# Tuning a minibinder against a DUF4367 domain

The binder covers an exposed strand edge and the neighbouring sheet face of a DUF4367 domain-containing protein from Bacillales. The structures and binding changes described here are computational predictions, not observations.

Target sequence: MEMKSEKGEVLAILNINSCQEEHDLDSVIQSLEPGMGKGIYMAEEKKITQQTNYEAVKWLKGLDELKAQLPLWEPVFPGNAEIMDIHAYYGFDNLTQEEIDEMSAESEATGKNVVRDLKPNDTLIGLNMIFRKGETRFEFRIFGTTKSRVHVSDIEQHTIDNLMIRANEAVYIGDSDKQQLIWAELGPKLGKALQYEILAEHSSREYLISIAESLQG

Starting 70-residue minibinder: STVFIYIAPAPDPETGELVIKMAPILLGDGDSELNIKIRELLEALDNATPEEFVKIVDNLDLDEYPNVTV

The predicted pose of the binder on its target:
């Protein structure tokens, strides 16, 4: 599952139109392991692009490892449920102008595309957590976002329901196997949203709603 | 068919206060005239700033785009 960038960088990746060098860009995208980012100077276009894979960046033992970051978000979490896993996703530093100039010069000297690793930073962009409540487990996700897109394919087998969660518009999407609930709340700072997702298998719309209504700040 | 759910904080056009805008958009299979228009809408929303996103969504002609639930 792909985590969306607040700055639209993931969407730019999806919209890159290429020339004869399309295979080289595709090879870079296919080589992106979780938690990697790469900058690519495209020799023919004389343009740079950045590609990232935000999946599974860091596993944490507890939320106390995020004490510096979480107060800026003021997120809410499920009550009366045990945390089983915490995955934190962090952003990437952009290429500096110096790095871009070096890549451009190398590309002009060789006639080839030039690739550089992007450096991860300590800006938290998302959390993916696994909770246990009794005999059931559910996934709980929080993303900081300015604009995002979520998609679900093959929806003919799904129930899609619009509803209200914590005074916010929400969408439920479920079939016999998987159920998910998606909504967002304004964060503590102007101009930012916290996007929440609850996912479970072999569960129900009503169960996910009960989790969402149990959230504590 | 695929549902795309766009989410952004954006100013309310009447009050100016930030609210969350959520726009679920259905795209059917194939290359019907409607599906082509929906793909163009998706591209516009993908490229939009949060302010542009609100303007696009609030000004949609739902007779022309019946697959949008706003």
């Amino acid at each position: 599952m792909e985590m969306k960038s607040e700055k639209g960088e993931v969407l730019a990746i999806l919209n890159i139109n290429s020339c004869q060098e399309e295979h080289d860009l595709d090879s870079v995208i296919q080589s992106l392991e979780p938690g990697m980012g790469k900058g690519i100077y495209m020799a023919e276009e004389k343009k740079i692009t950045q590609q990232t894979n935000y999946e599974a960046v860091k596993w944490l033992k507890g939320l106390d490892e995020l004490k510096a970051q979480l107060p800026l978000w003021e997120p809410v979490f499920p009550g009366n449920a045990e945390i089983m896993d915490i995955h934190a996703y962090y952003g990437f530093d952009n290429l500096t102008q110096e790095e871009i100039d070096e890549m451009s010069a190398e590309s002009e000297a060789t006639g080839k595309n030039v690739v550089r690793d992007l450096k991860p930073n300590d800006t938290l962009i998302g959390l993916n957590m696994i909770f246990r409540k009794g005999e059931t487990r559910f996934e709980f996700r929080i993303f900081g976002t300015t604009k995002s897109r979520v998609h679900v394919s093959d929806i003919e087998q799904h129930t899609i329901d619009n509803l209200m969660i914590r005074a916010n518009e929400a969408v439920y999407i479920g079939d016999s196997d998987k159920q998910q609930l998606i909504w967002a709340e304004l964060g503590p700072k102007l101009g930012k949203a916290l996007q929440y997702e609850i996912l479970a298998e072999h569960s129900s719309r009503e169960y996910l709603i009960s989790i969402a209504e149990s959230l504590q700040g | 068919s695929t549902v795309f759910i766009y989410i952004a904080p954006a100013p309310d056009p009447e009050t100016g206060e930030l609210v969350i805008k959520m726009a679920p958009i259905l795209l059917g299979d194939g290359d019907s005239e409607l599906n082509i228009k929906i793909r163009e809408l998706l591209e516009a929303l993908d490229n939009a700033t949060p302010e542009e996103f609100v303007k696009i969504v609030d000004n949609l002609d739902l007779d022309e785009y019946p697959n949008v639930t706003v």

The binder's first strand pairs with the target's edge, around S148 to V152. Its second strand lies across target E169 to V171 and A184 to L186, and its first helix ends beside target K147 and R149. Every substitution is on the binder, and each mutant is built from the current lead, the best design so far.

## 1. T2D and I20V

Variant T2D/I20V is predicted to enhance affinity. In the first strand, D2 keeps threonine's contact with target H151 and S153 and adds hydrogen bonds to H151 and the D154 backbone, despite D154's like charge. In the second strand, the smaller V20 still meets target A184 to L186 and now touches A193. Either could explain the gain, and both are carried forward.

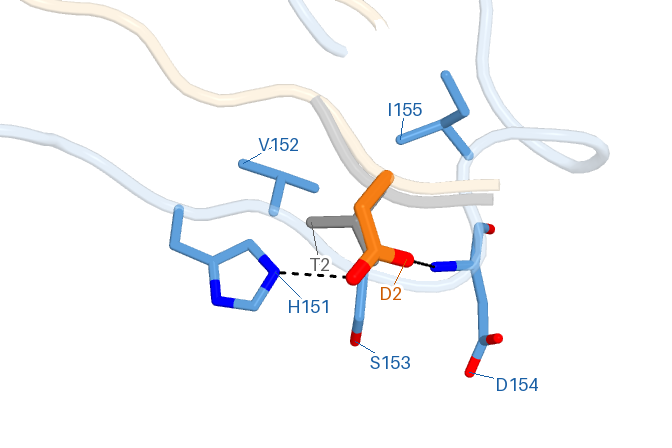
T2D beside target H151 to I155, with the old side chain gray, the new one orange and target residues blue. Dashes in these pictures mark polar contacts in a single prediction; the description keeps to bonds found in a majority of the models.

## 2. S1M and F4I

The set S1M/F4I underperforms the current lead in the model. At the N-terminus, methionine keeps the backbone bonds but lacks the hydroxyl that serine offers target E156. First-strand I4 still touches target R149 and H151, perhaps less favorably than a flat ring. Binder P50 and F53 also lose contact with the target. Neither substitution is kept.

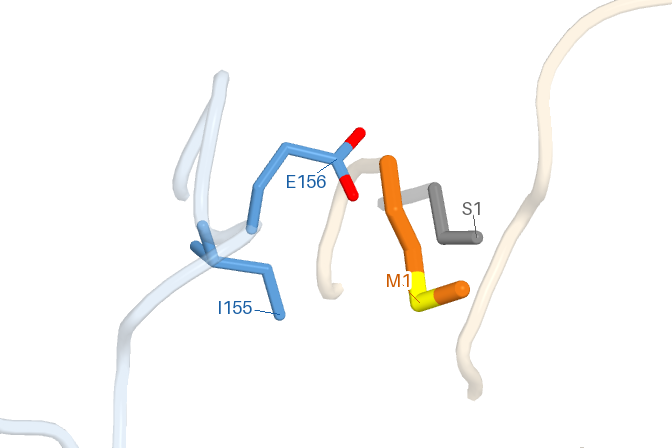
S1M beside target I155 and E156.

## 3. V3H and M22F

With V3H and M22F on the binder, predicted affinity roughly matches the current lead. First-strand H3 stays paired with target V152, but its side chain leaves V152 and I155 for I160. Second-strand F22 keeps target E169 and A170 and trades I182 for V171. These look like even exchanges, and the lead stands.

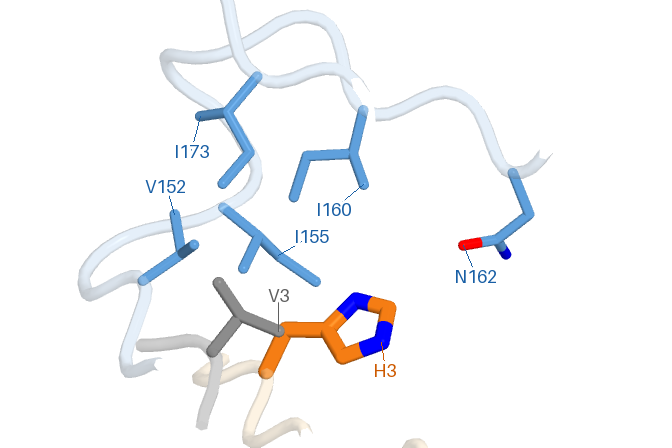
V3H among target V152, I155, I160, N162 and I173.

## 4. F4Y and V20L

With F4Y and V20L applied, binding is expected to be reduced. Y4 retains the ring's contacts and adds a hydrogen bond to target H151, while L20 loses target A193. Isoleucine also missed A193, suggesting that valine fits better here, though tyrosine may share the blame. Both are dropped.

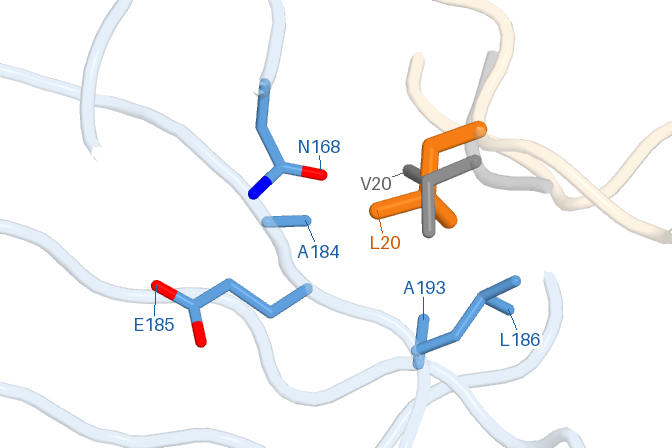
V20L near target N168, A184, E185, L186 and A193.

## 5. Y6M and A8I

For the Y6M/A8I mutant, predicted binding is far weaker than the current lead's. In the lead's first strand, Y6 lies against target R149 and A8 against K147. The mutant cannot be placed reliably, so its contacts are unknown. Losing an aromatic ring beside arginine is one plausible cost. The lead is unchanged.

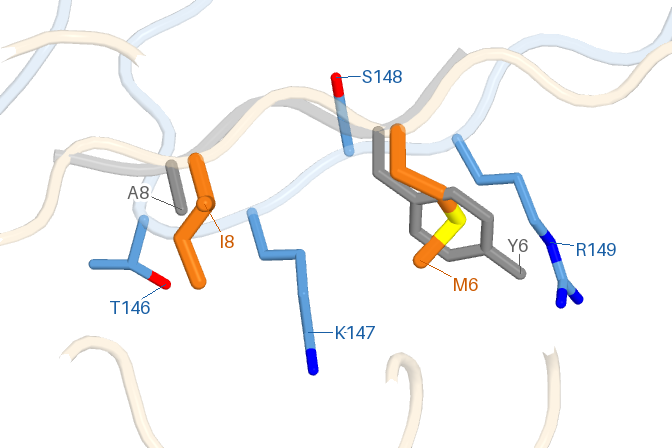
Y6M and A8I beside target T146 to R149.

## 6. Y6E and I7Q

Variant Y6E/I7Q is predicted to lower affinity sharply. Glutamate might seem a natural partner for target R149, but it removes the ring. Glutamine makes position 7 polar, where isoleucine pairs with target S148 and rests against Q195. No trustworthy complex emerges to separate these effects, and both are discarded.

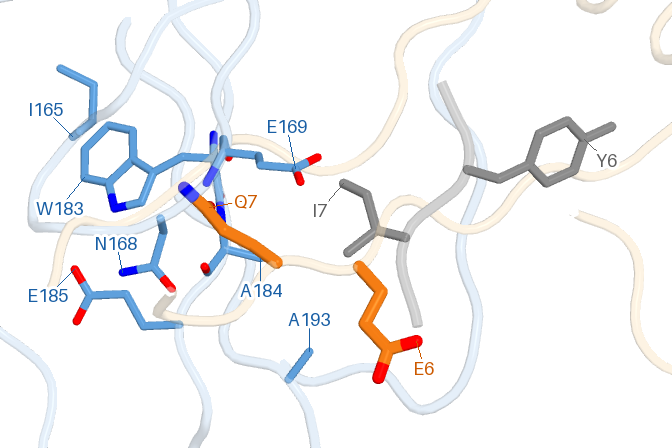
I7Q and Y6E laid onto the earlier design's pose, with target I165, N168, E169, W183 to E185 and A193.

## 7. I7G and A48I

The pair I7G/A48I falls far short of the current lead in the prediction. Glycine removes the side chain that meets target Q195 and tends to destabilize strands. Isoleucine adds bulk to the loop after the first helix, where A48's backbone bonds to target K147. The binding arrangement becomes uncertain, and neither is retained.

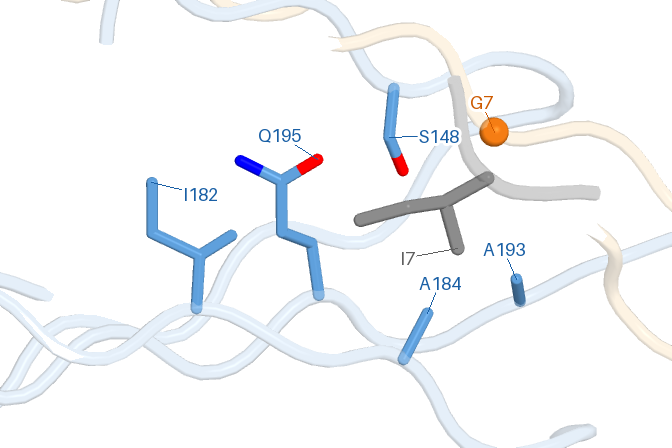
I7G near target S148, I182, A184, A193 and Q195.

## 8. M22Q and N47Q

With M22Q and N47Q, computed affinity decreases relative to the current lead. M22 rests on target E169, A170 and I182, which Q22 only grazes. Since phenylalanine was tolerated, this spot probably prefers a nonpolar side chain. In the first helix, Q47 loses asparagine's faint contact with target K147. The lead stays.

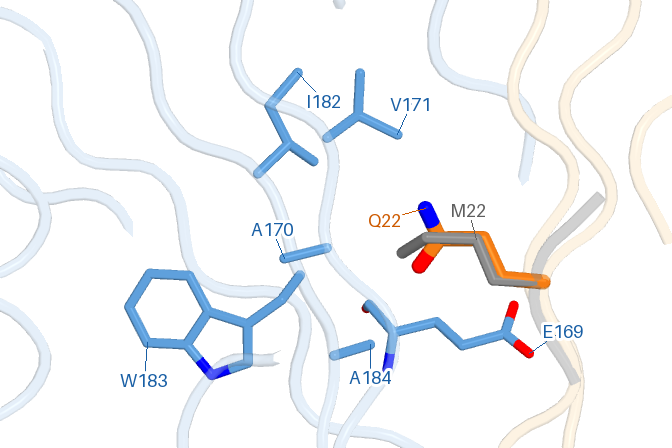
M22Q near target E169 to V171 and I182 to A184, with the old binder laid onto the new pose.

## 9. L45R and D46E

Applying L45R and D46E is expected to reduce binding greatly. Both original first-helix residues hydrogen-bond to target K147 through their backbones, and D46 forms a salt bridge with R149. Arginine brings positive charge toward this positive patch, while glutamate lengthens the acid's reach. Either might disrupt the fit, but the mutant's placement is too uncertain to tell. Both are rejected.

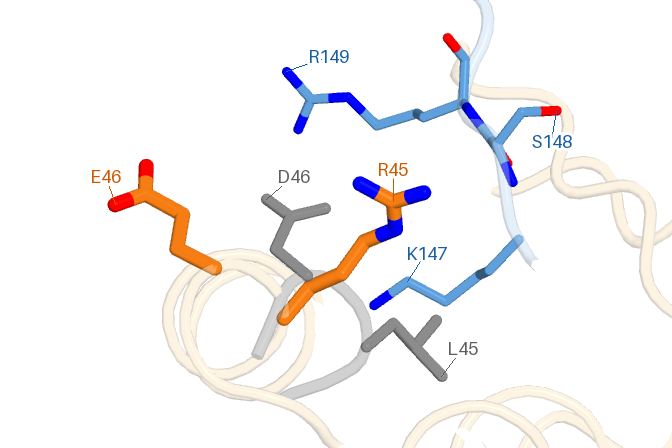
D46E and L45R laid onto the earlier design's pose, beside target K147 to R149.

## 10. D2R and L26F

The D2R/L26F mutant has weaker predicted binding than the current lead. R2 removes the like-charge pairing with target D154, but also the hydrogen bonds to H151 and the D154 backbone. Second-strand F26 adds target I160 to leucine's contact with I155, while binder D46 nestles less closely against target R149. Aspartate's hydrogen bonds may outweigh its charge penalty. Neither substitution is kept.

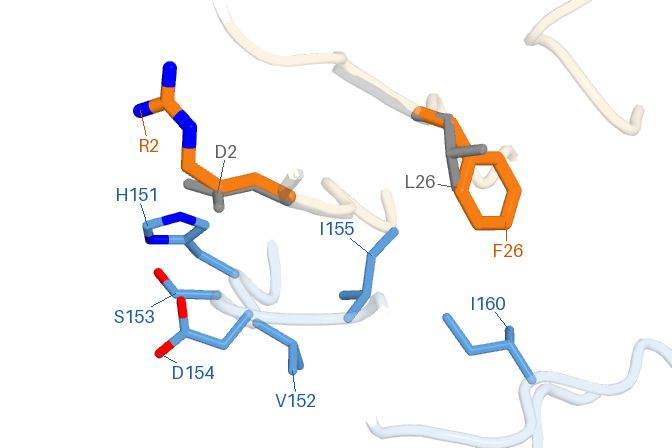
D2R and L26F near target H151 to I155 and I160.

## 11. I7D and L45D

Variant I7D/L45D is predicted to lower affinity by a wide margin. Charges replace nonpolar side chains beside target Q195 and K147, and no dependable bound structure results. Glutamine, glycine and aspartate at position 7 all accompany large losses, suggesting a need for a hydrophobic strand-former, although none was tested alone. The lead stands.

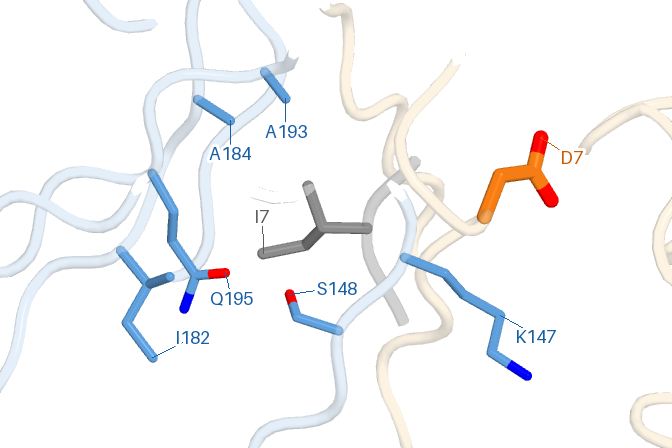
I7D laid onto the earlier design's pose, near target K147, S148, I182, A184, A193 and Q195.

## 12. I5Y and A8Y

The set I5Y/A8Y outperforms the current lead in the model. First-strand Y5 preserves the pairing with target V150 and the contact with V171, and adds a hydrogen bond to N162. Y8 gives up alanine's contact with target K147 and merely brushes T146. Binder D29 also leaves the like-charged target E156. Y5 is the likelier contributor, but both are carried forward.

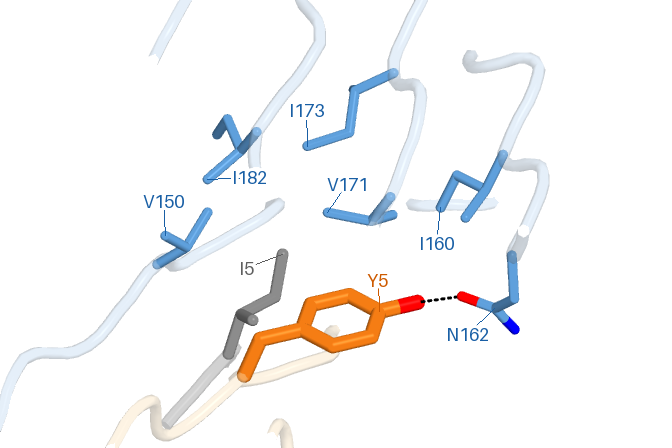
I5Y among target V150, I160, N162, V171, I173 and I182.

## 13. V3L and A48P

With V3L and A48P, predicted affinity drops far below the current lead's. V3 sits against target V152 and I155, and the loop backbone at A48 bonds to target K147. The mutant has no reliable placement. Since the larger histidine was tolerated at position 3, proline's constraint on the loop is the stronger suspect. Both are dropped.

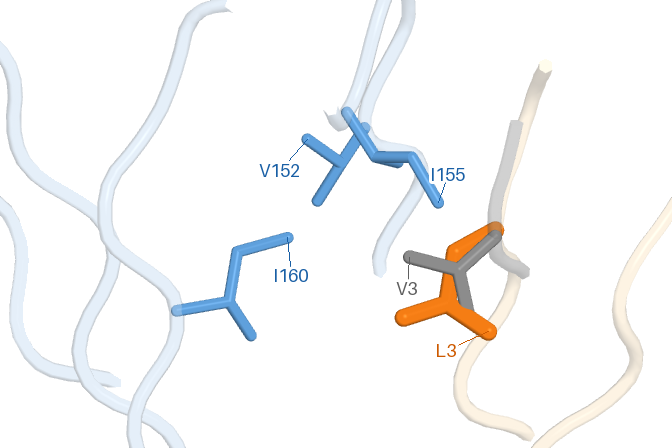
V3L beside target V152, I155 and I160.

## 14. F4W and F53W

With F4W and F53W applied, binding is expected to be much reduced. W4 still meets target R149 and H151, and second-helix W53 still meets K147. However, binder L45 loses its bond to K147 and D46 its close packing with R149. The larger rings may nudge the first helix out of position. The lead is unchanged.

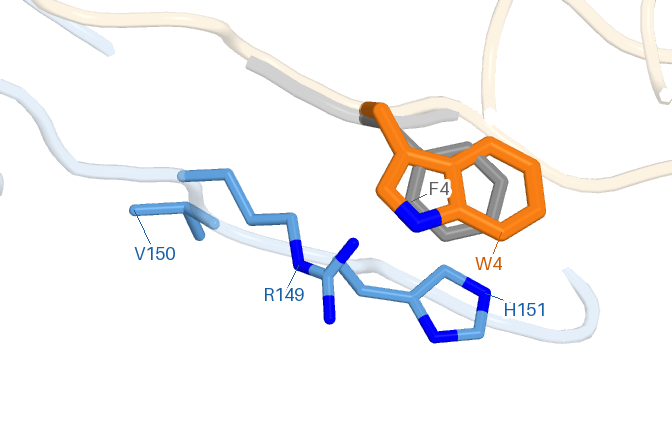
F4W beside target R149 to H151.

## 15. F4R and Y5W

For F4R/Y5W, modelled binding is weaker than the current lead's. R4 hydrogen-bonds to target H151 but puts positive charge beside R149. W5 adds nonpolar contact with target V150 and I160 yet loses the hydrogen bond to N162, and binder V3's side chain leaves target V152. Charge repulsion or the lost bond could explain the decline. Neither is retained.

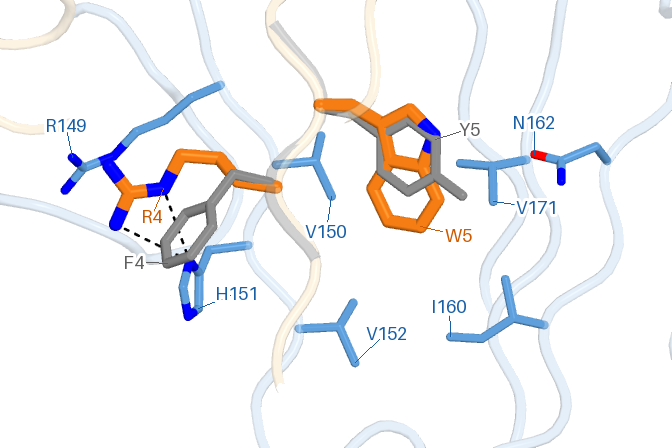
Y5W and F4R near target R149 to V152, I160, N162 and V171, with the old binder laid onto the new pose.

## 16. P9I and P24R

Variant P9I/P24R is predicted to enhance affinity. At the end of the first strand, P9 touches target T146 but has no backbone NH to donate. I9 forms a backbone hydrogen bond with T146 and also reaches K192 and A193. In the second strand, R24 forms a salt bridge with target E169, where proline made no lasting contact. Both plausibly help, and both are carried forward.

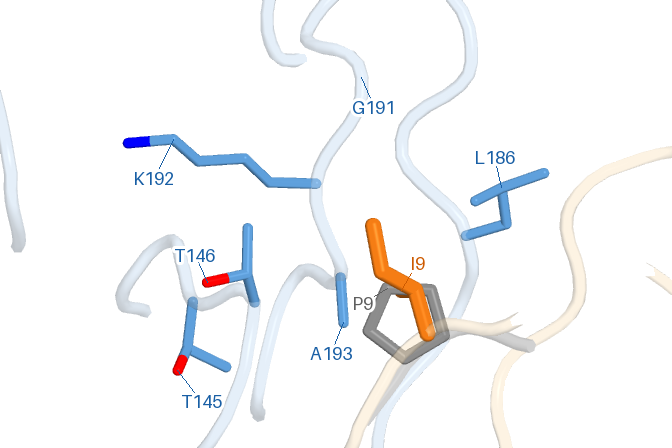
P9I near target T145, T146, L186 and G191 to A193.

## 17. I9S and L18Y

The pair I9S/L18Y about matches the current lead in the prediction. S9 keeps the backbone bond to target T146 and exchanges isoleucine's packing for a hydrogen bond to the G191 backbone. Second-strand Y18 extends leucine's contact with target L186 to L190 and G191, while binder I7 and V20 lose target Q195 and A193, respectively. Gains and losses seem to balance, so the lead stays.

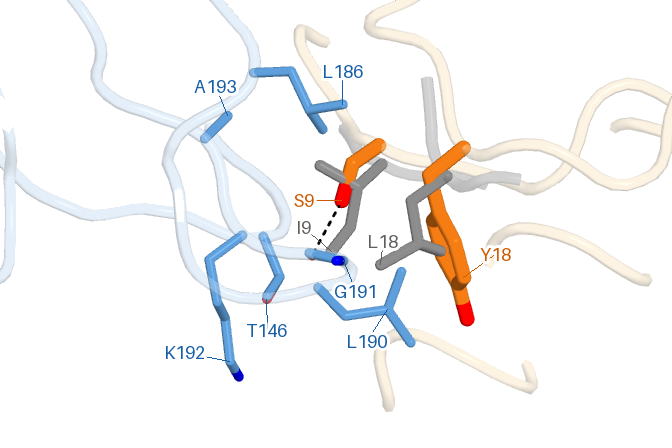
I9S and L18Y near target T146, L186 and L190 to A193.

## What this target wants

The best design overall is mutant 16, carrying T2D, I5Y, A8Y, P9I, I20V and P24R. It is predicted to bind far better than the start, with a confidently modelled interface.

Final sequence: SDVFYYIYIAPDPETGELVVKMARILLGDGDSELNIKIRELLEALDNATPEEFVKIVDNLDLDEYPNVTV

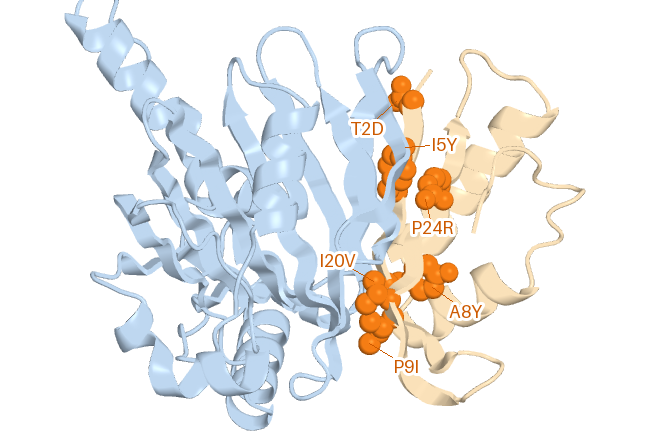
The final complex, with the target pale blue, the binder pale orange and side chains that differ from the start as orange spheres.

Because substitutions came in pairs, individual preferences remain inferences. The predictions favor a first strand that pairs with the target from T146 to I155, with a backbone NH available at binder position 9. Along it, they favor hydrogen-bonding S1 and D2, aromatic F4 and Y6 against target R149, Y5 reaching target N162, and hydrophobic I7. In the second strand, they favor compact V20, a nonpolar residue at 22, and R24 opposite target E169.

The predictions also favor leaving binder L45, D46, A48 and F53 intact around target K147 and R149. The changes to avoid are added positive charge near that patch, tryptophans crowding it, charge at 45, proline at 48, and glycine or polar residues at 7.